Changing a nanobody's loops against a bacterial cupin

The target was a cupin domain-containing protein from Pseudomonadota: MKLVMLSQDTVEASEPFLPAQEKIVSGHPQQQVWQHYSNQGRVFHAGVWQSDIGKWNVNYTEEEYCHILEGVSVVTDTFGTSTILKVGDHFVVPAGFNGTWEVVEPTKKIYVVYEESVAES

The starting binder was a 122-residue nanobody: QVQLQESGGGLVQAGGSLRLSCAKSGRTSFIYAMGWFRQAPGKEREFVAAISLSRGSTNYADSVKGRFTILRDKGMNTAYLQMNSLEPEDTAVYYCAARPYPLSSTDDYAFWGQGTQVTVSS

Predicted complex (target, then binder):
Amino acid sequence: MKLVMLSQDTVEASEPFLPAQEKIVSGHPQQQVWQHYSNQGRVFHAGVWQSDIGKWNVNYTEEEYCHILEGVSVVTDTFGTSTILKVGDHFVVPAGFNGTWEVVEPTKKIYVVYEESVAES
Amino acid sequence: QVQLQESGGGLVQAGGSLRLSCAKSGRTSFIYAMGWFRQAPGKEREFVAAISLSRGSTNYADSVKGRFTILRDKGMNTAYLQMNSLEPEDTAVYYCAARPYPLSSTDDYAFWGQGTQVTVSS
């Protein structure tokens, strides 16, 4: 096994896509993904994600580590608490998080996603 | 382009069974879940079931738990919806959907099929 670099030059970007229309609050948050790594059991994934300006509803069922590479985003929970996310910030969105993600300046992040391999939880 | 093609819809009597299939094709390495939604006339589209292509975990709407089963093939290119104990209320157009990484919701599907009609007569 070799190290997997999360450089955009090593994989092709996805076709552009949007969140489901009913999830979009404002803007046109067109997104792309560079999926650099998936383990053999496909429960662990790492790559780069990018979104244009927009705001949409989020409902996480996965654990996601994020590291902001470019731009500015604001994530707001269901209690109304907002967190401004800027270049260099790193954080976890835990499974069960609900709220909104707003891209204020086009945002790019490293993501690492883990999904437990059980049917419940 | 990601393409989704449903099949297996039709007319069935109450209490009967149908199996829907959805094949995904095109460049799909970034797709990590497939699901089924349905829309009855005059109603909003509603979630039915989903399966993670990565770990095989499943989710079901409460209205179908115990009656419907979502499955995937080993190649992860096809999702199936086995529908048992069908009721007239299950009558709808059933849509296959796919979720790319990293959308932040099990309900946030970006790619959709054209739909297949399921009609349950009493």
């Amino acid at each position: 096994m070799k190290l997997v670099m999360l450089s955009q030059d090593t994989v092709e970007a996805s076709e552009p896509f949007l969140p489901a229309q009913e999830k979009i609050v404002s803007g046109h948050p067109q997104q792309q993904v560079w999926q650099h790594y998936s383990n053999q059991g496909r429960v662990f994934h790492a790559g780069v994600w990018q979104s244009d300006i927009g705001k949409w509803n989020v409902n996480y069922t996965e654990e996601e580590y994020c590291h902001i590479l470019e731009g500015v985003s604001v994530v707001t929970d269901t209690f109304g608490t907002s967190t401004i996310l800027k270049v260099g910030d790193h954080f976890v969105v835990p499974a069960g998080f609900n709220g909104t993600w707003e891209v204020v300046e086009p945002t790019k992040k490293i993501y690492v996603v883990y999904e437990e391999s059980v049917a419940e939880s | 382009q990601v393409q989704l093609q449903e099949s297996g819809g039709g007319l069935v009597q109450a209490g009967g069974s149908l199996r829907l299939s959805c094949a995904k094709s095109g460049r799909t390495s970034f797709i990590y879940a497939m699901g089924w939604f349905r829309q009855a006339p005059g109603k909003e589209r509603e979630f039915v079931a989903a399966i993670s292509l990565s770990r095989g975990s499943t989710n079901y709407a409460d209205s179908v738990k115990g009656r419907f089963t979502i499955l995937r093939d080993k190649g992860m290119n096809t999702a199936y919806l086995q529908m048992n104990s069908l009721e007239p209320e299950d009558t709808a157009v059933y849509y296959c959907a796919a979720r790319p990484y990293p959308l932040s919701s099990t309900d946030d599907y970006a790619f959709w099929g054209q739909g297949t009609q399921v009609t349950v007569s009493s």

Numbering is sequential along each chain and follows no antibody scheme. In the starting complex, CDR1 lay against target E12, S14 and Q35 and reached across to E62 and E115. CDR2 met target R42, V43 and the acidic stretch around E115. CDR3 covered a partly hydrophobic surface formed by target F17, P19, V33, H45 and Y111, along with K23 and the segment from V58 to E62.

The structures and all effects on binding came from a model's assessment of predicted interfaces, and none was measured. Each trial was made from, and compared with, the best design so far, called the reference.

Trial 1 was F30Y+P100Y+S104F+D108I. F30 had rested on target S14, P100 on F17, S104 along V58 to Y60, and D108 against P19, A20 and K23. The set was predicted to impair binding and was dropped. The variant could not be placed reliably, so there were no new contacts to read. Two new rings in CDR3 may have been too bulky.

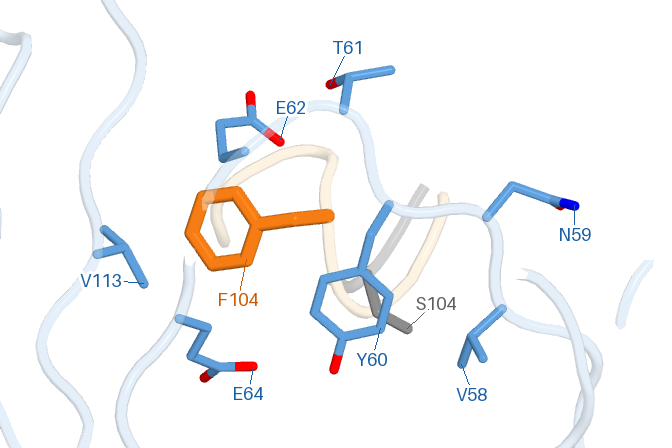
S104F beside target V58, N59 and Y60, with the old side chain gray, the new one orange and target residues blue. Each close-up shows one of several predicted models, with close polar atoms joined by dashes; the discussion ignores those that don't recur across predictions.

Trial 2 made one change, S54G, in CDR2, where the serine had leaned on target R42 and hydrogen-bonded to its backbone. The modelled interaction became much stronger, and this became the reference. The glycine only grazed target G41 to V43 and E115. Elsewhere, binder F30 gained target F17 and V33, binder Y32 switched a hydrogen bond from E115 to Q35, and binder P102 left target Y111. Removing the side chain probably let the loops settle differently, which can be worth more than a local hydrogen bond.

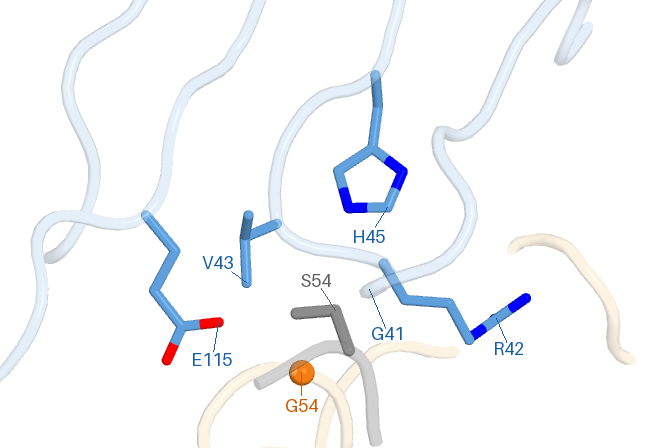
S54G beside target G41, R42, V43 and E115.

Trial 3 put R99Q+D107S into CDR3. R99 had made a hydrogen bond to target T61 and a salt bridge to E62, while D107 only brushed A20 and K23. Predicted binding fell sharply, and the pair was discarded. Q99 found no lasting partner, S107 stayed peripheral, and binder F30 and Y32 lost target F17 and Q35, respectively. Losing a positive charge beside an acidic patch seems the likelier cause, though it was not tested alone.

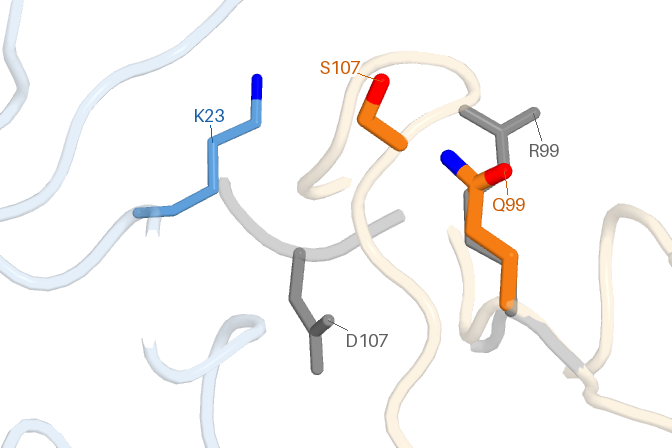
R99Q+D107S with target K23, the earlier binder superimposed on the new pose.

Trial 4 was F30R, replacing the CDR1 ring that lay on target S14, F17 and V33. The modelled interaction was much weaker, so F30 stayed. No dependable pose emerged, but a flexible, charged side chain is plausibly a poor substitute for a ring on this largely nonpolar patch.

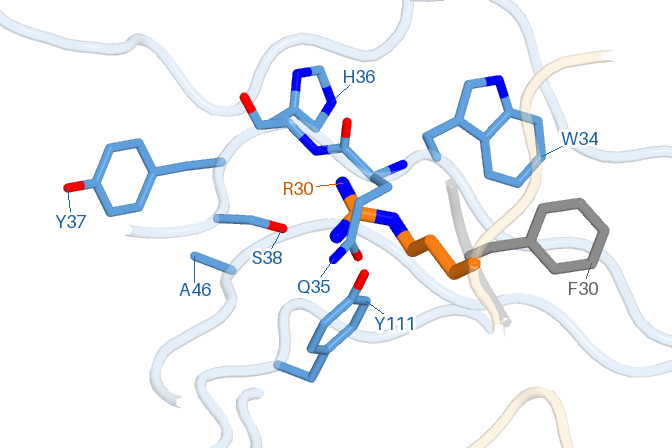
F30R overlaid on the reference pose, near target Q35, H36 and Y37.

Trial 5 combined I31W+P102Y+L103M. I31 in CDR1 had skimmed target R42; in CDR3, P102 had skimmed Y60 and E64, and L103 had no consistent partner. The combination was predicted to impair binding severely and was set aside. Its placement was too uncertain to explain why, although a lightly engaged position need not have room for a large ring.

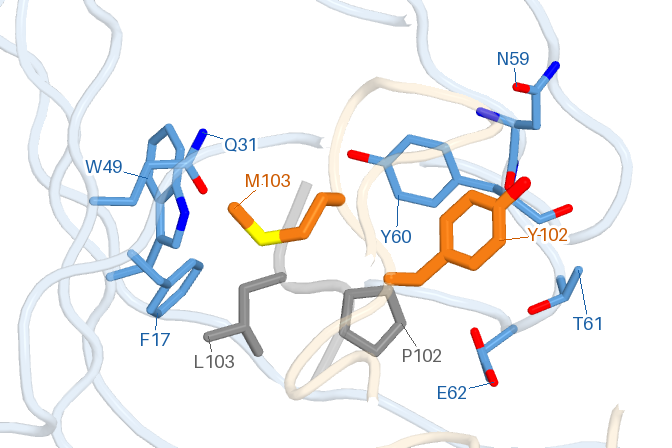
P102Y+L103M overlaid on the reference pose, near target F17, W49 and Y60.

Trial 6 tried P100V+D107E+Y109I in CDR3. P100 had sat against target F17, with D107 loosely near A20 and K23, and Y109 near A20. The modelled interaction weakened greatly, and the reference stood. No trustworthy complex was obtained. The proline may help hold the loop's shape over F17, but the other changes could also have been responsible.

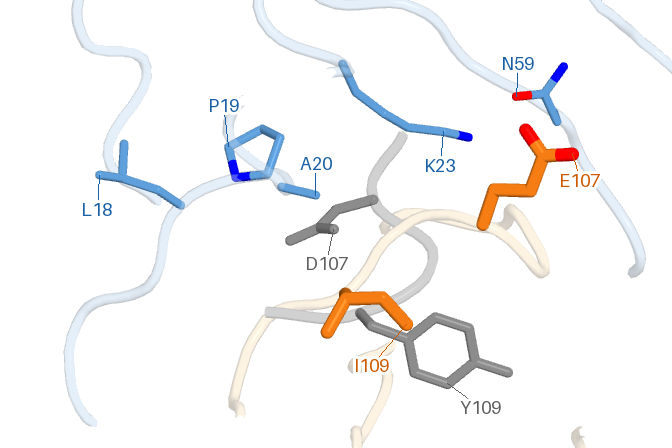
D107E+Y109I overlaid on the reference pose, near target P19, A20 and K23.

Trial 7 spanned all three loops with R27E+R55K+S104Y+F111Y. R27 had formed a salt bridge with target E12, and R55 had lain along V43 and E115 to S117, hydrogen-bonding to Y114 and E115. S104 had touched target Y60, and F111 had covered E15 and F17. Binding was predicted to be far weaker, and nothing was kept. The pose was unresolved. Placing a glutamate opposite target E12 is an obvious suspect, but only one of four.

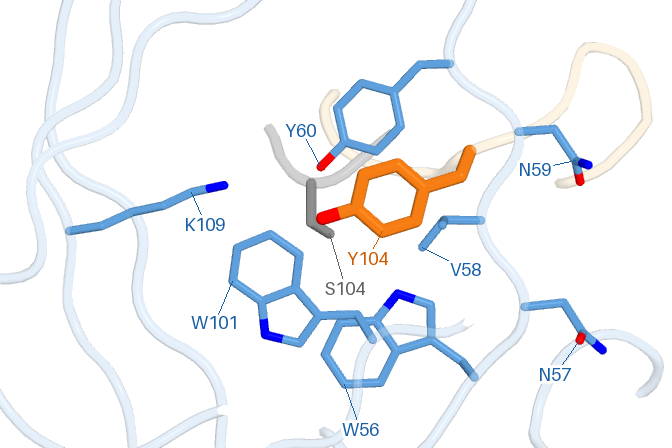
S104Y overlaid on the reference pose, near target V58, N59 and Y60.

Trial 8 paired S52R+L103F. S52 in CDR2 had hydrogen-bonded to target E115, while L103 had no regular contact. The pair was predicted to impair binding and was not retained. Yet R52 bonded to target T61 and made salt bridges with E62 and E115, and F103 lay on F17, L18 and P19. The cost may have arisen elsewhere: binder K24 came near the like-charged target R42, binder R55 lost a hydrogen bond to the E115 backbone, and binder Y32 lost its packing against Q35.

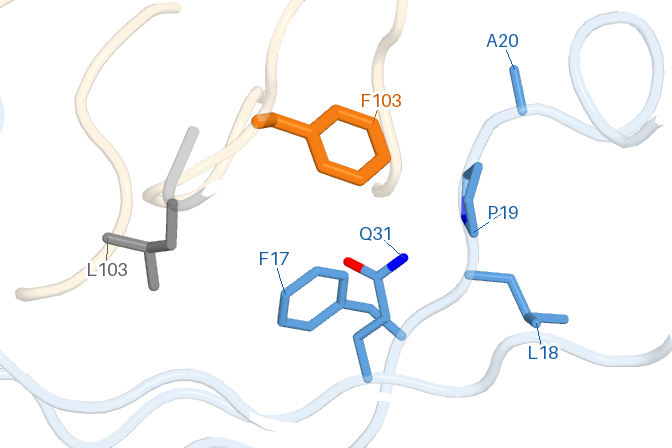
L103F beside target F17, L18 and P19, the earlier binder superimposed on the new pose.

Trial 9 was P100Q+D108T, at CDR3 residues that had rested on target F17 and K23, respectively. The modelled interaction became far weaker, and both were rejected. The binder found no well-defined position. Losing either the rigid proline or the negative charge near the target's lysine could account for that.

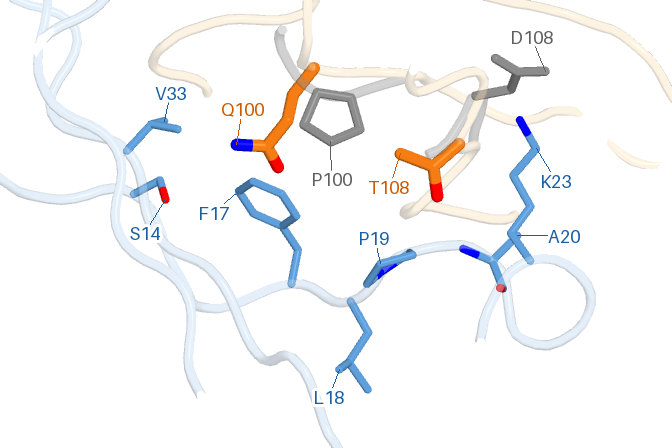
P100Q+D108T overlaid on the reference pose, near target F17, P19 and K23.

Trial 10 introduced S57R+Y101W. S57 in CDR2 had hardly reached target E115 and V118, while Y101 in CDR3 lay against H45, E62 and V113. The changes were predicted to improve binding, and both entered the reference. R57 hydrogen-bonded to the backbone of target T61 and leaned on V118, and W101 kept the tyrosine's partners. The arginine's longer reach is an attractive explanation, though the larger ring may have contributed.

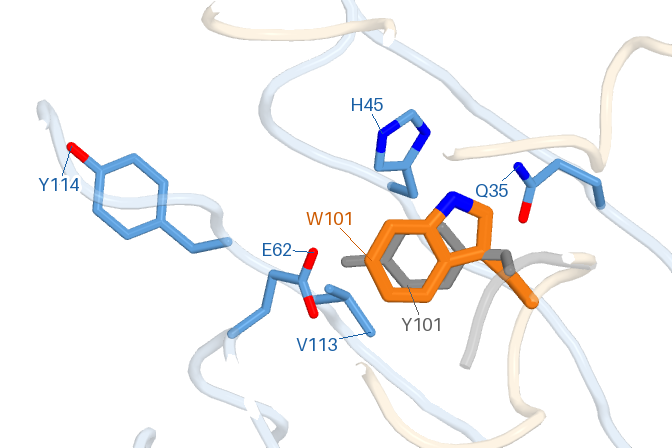
Y101W among target H45, E62 and V113.

Trial 11 reworked CDR3 with W101Q+P102G+T106E+D108E. W101 had covered target H45, E62 and V113, and P102 had by now settled on V33, W49 and Y111. T106 had paired backbones with target N59, and D108 had met P19, A20 and K23. The modelled interaction grew stronger, and all four were carried forward. Q101 moved onto target V33 and Y111 as G102 largely withdrew, E106 rested on T61, and E108 held A20 and K23. Binder S104 gained a hydrogen bond to the target's N59 backbone. Glycine may have let the loop reseat. Binder R99 lost its salt bridge to E62, so that pairing was dispensable in this setting.

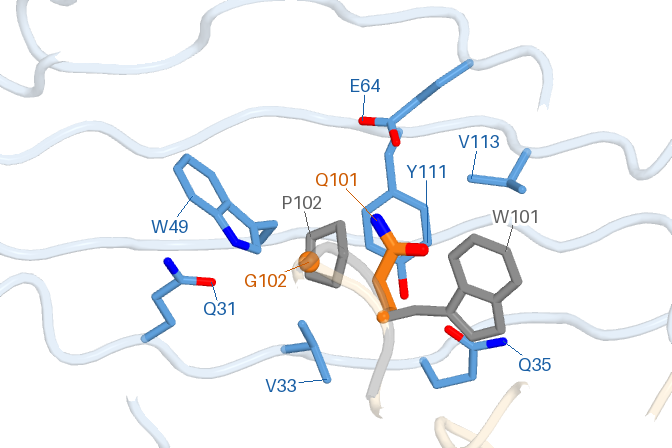
W101Q+P102G near target Q31, V33, W49 and Y111.

Trial 12 was F30W+S52K+Y109F. F30 had touched target S14, V33 and Q35, S52 had bonded to E115, and Y109 had no stable partner. Predicted binding improved, and the variant became the reference. W30 kept the old contacts and added target E15, K52 bonded to T61 and formed a salt bridge with E62, and F109 merely brushed A20. Binder Y32 shifted from target Q35 and H45 to E62. A broader ring and a positive charge at the acidic patch both make chemical sense, but their shares cannot be separated.

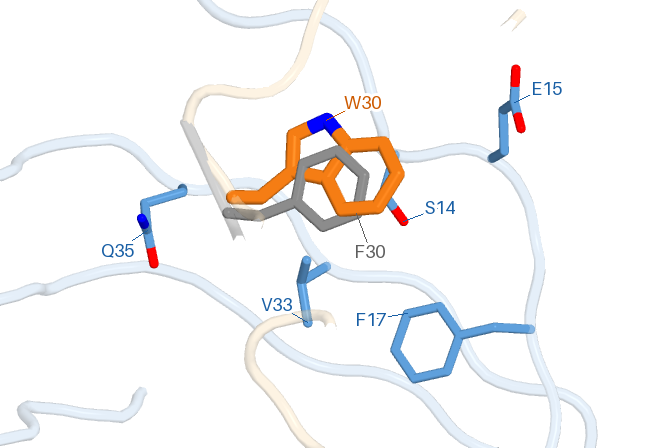
F30W against target S14, E15, V33 and Q35.

Trial 13 tested S29A in CDR1, where the serine's backbone had hydrogen-bonded to target Q35 and R42. The modelled interaction was essentially unchanged, and serine was retained. Alanine kept the bond to Q35 but not the one to R42, suggesting that neither that bond nor the hydroxyl mattered much.

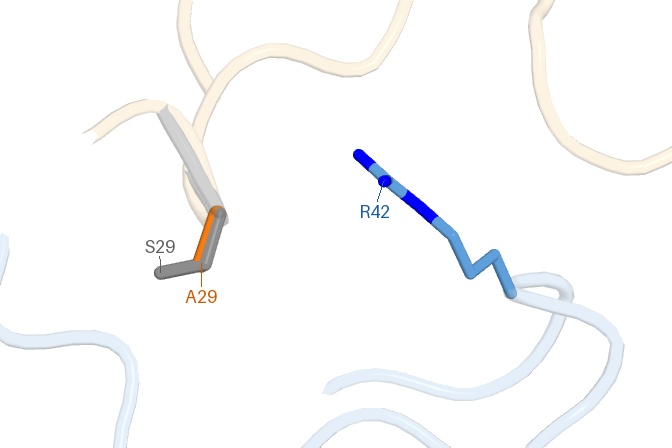
S29A beside target R42.

Trial 14 made L103F alone, at a point when the leucine lay on target F17 and P19. It was predicted to impair binding greatly, so leucine stayed. The ring added target L18, and binder S105 gained a backbone bond with N59, but binder K52 lost its packing against E62, as did E108 against A20. The extra bulk probably shifted other parts of the interface, and it may have done so in trial 8 too.

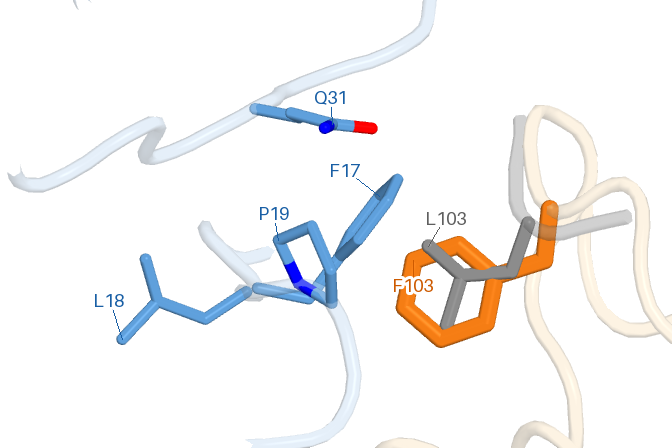
L103F against target F17, L18 and P19.

Trial 15 combined G54R+S105L+D107G. G54 had lain lightly by target G41 to V43 and E115. In CDR3, S105 had hydrogen-bonded to target K23 and N59, and D107 had made a salt bridge with K23. The modelled interaction was much weaker, and the set was dropped. With no reliable pose, the cause remained open: crowding at position 54 and stripping K23 of polar partners are both plausible.

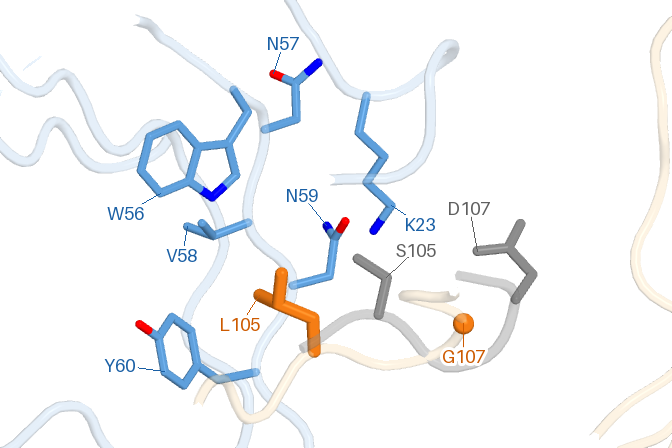
S105L+D107G overlaid on the reference pose, near target K23 and N59.

Trial 16 was S104H+F111V. S104 had bonded to the backbone of target N59 and touched Y60, and F111 had rested on E15 and F17. Predicted binding stayed about level, and the reference was kept. H104 lay against target Y60 and hydrogen-bonded to it, V111 made no persistent contact, and binder Q101 gained a bond to Q35. Gains may have offset losses, or neither change mattered much.

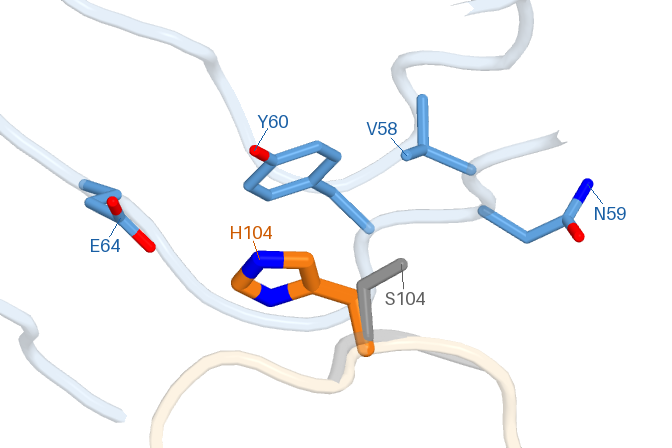
S104H beside target N59 and Y60.

The best design overall came from trial 12 and was predicted to bind far more strongly than the start, with a confidently modelled interface. It carried F30W+S52K+S54G+S57R+Y101Q+P102G+T106E+D108E+Y109F.

Its sequence was: QVQLQESGGGLVQAGGSLRLSCAKSGRTSWIYAMGWFRQAPGKEREFVAAIKLGRGRTNYADSVKGRFTILRDKGMNTAYLQMNSLEPEDTAVYYCAARPQGLSSEDEFAFWGQGTQVTVSS

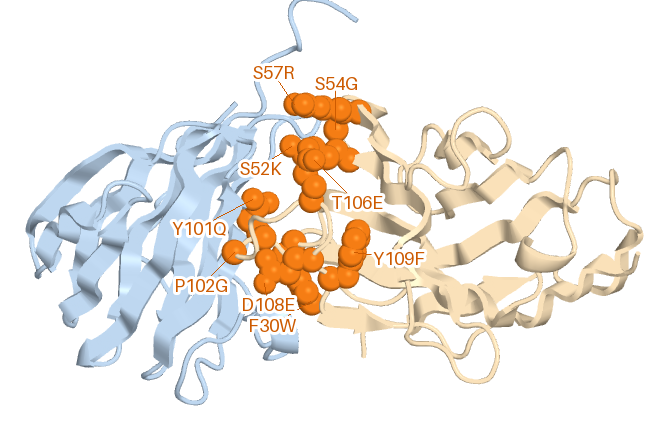
The final complex, with the target pale blue, the binder pale orange and side chains that differ from the start as orange spheres.

On this target, the predictions favor closely fitted nonpolar side chains over F17, P19 and V33: tryptophan or phenylalanine at binder position 30, proline at 100 and leucine at 103. They favor basic CDR2 residues, K52, R55 and R57, around the target's acidic E62 and E115, and binder R27 opposite E12. Glycine at 54, beside target R42, was the only gain traced to a single change. Around target A20, K23 and N59, the preferred partners are polar or acidic, as in binder S105, D107 and E108. Most of these preferences rest on grouped changes, while position 29 tolerated alanine, and 104 and 111 tolerated a joint replacement.

The predictions argue most directly against arginine at 30 and phenylalanine at 103, even though the latter touched more of the target. Less directly, they discourage replacing binder P100 or R99, reversing the charge at 27, restoring bulk at 54, and placing phenylalanine or tyrosine at 104 or tyrosine at 102.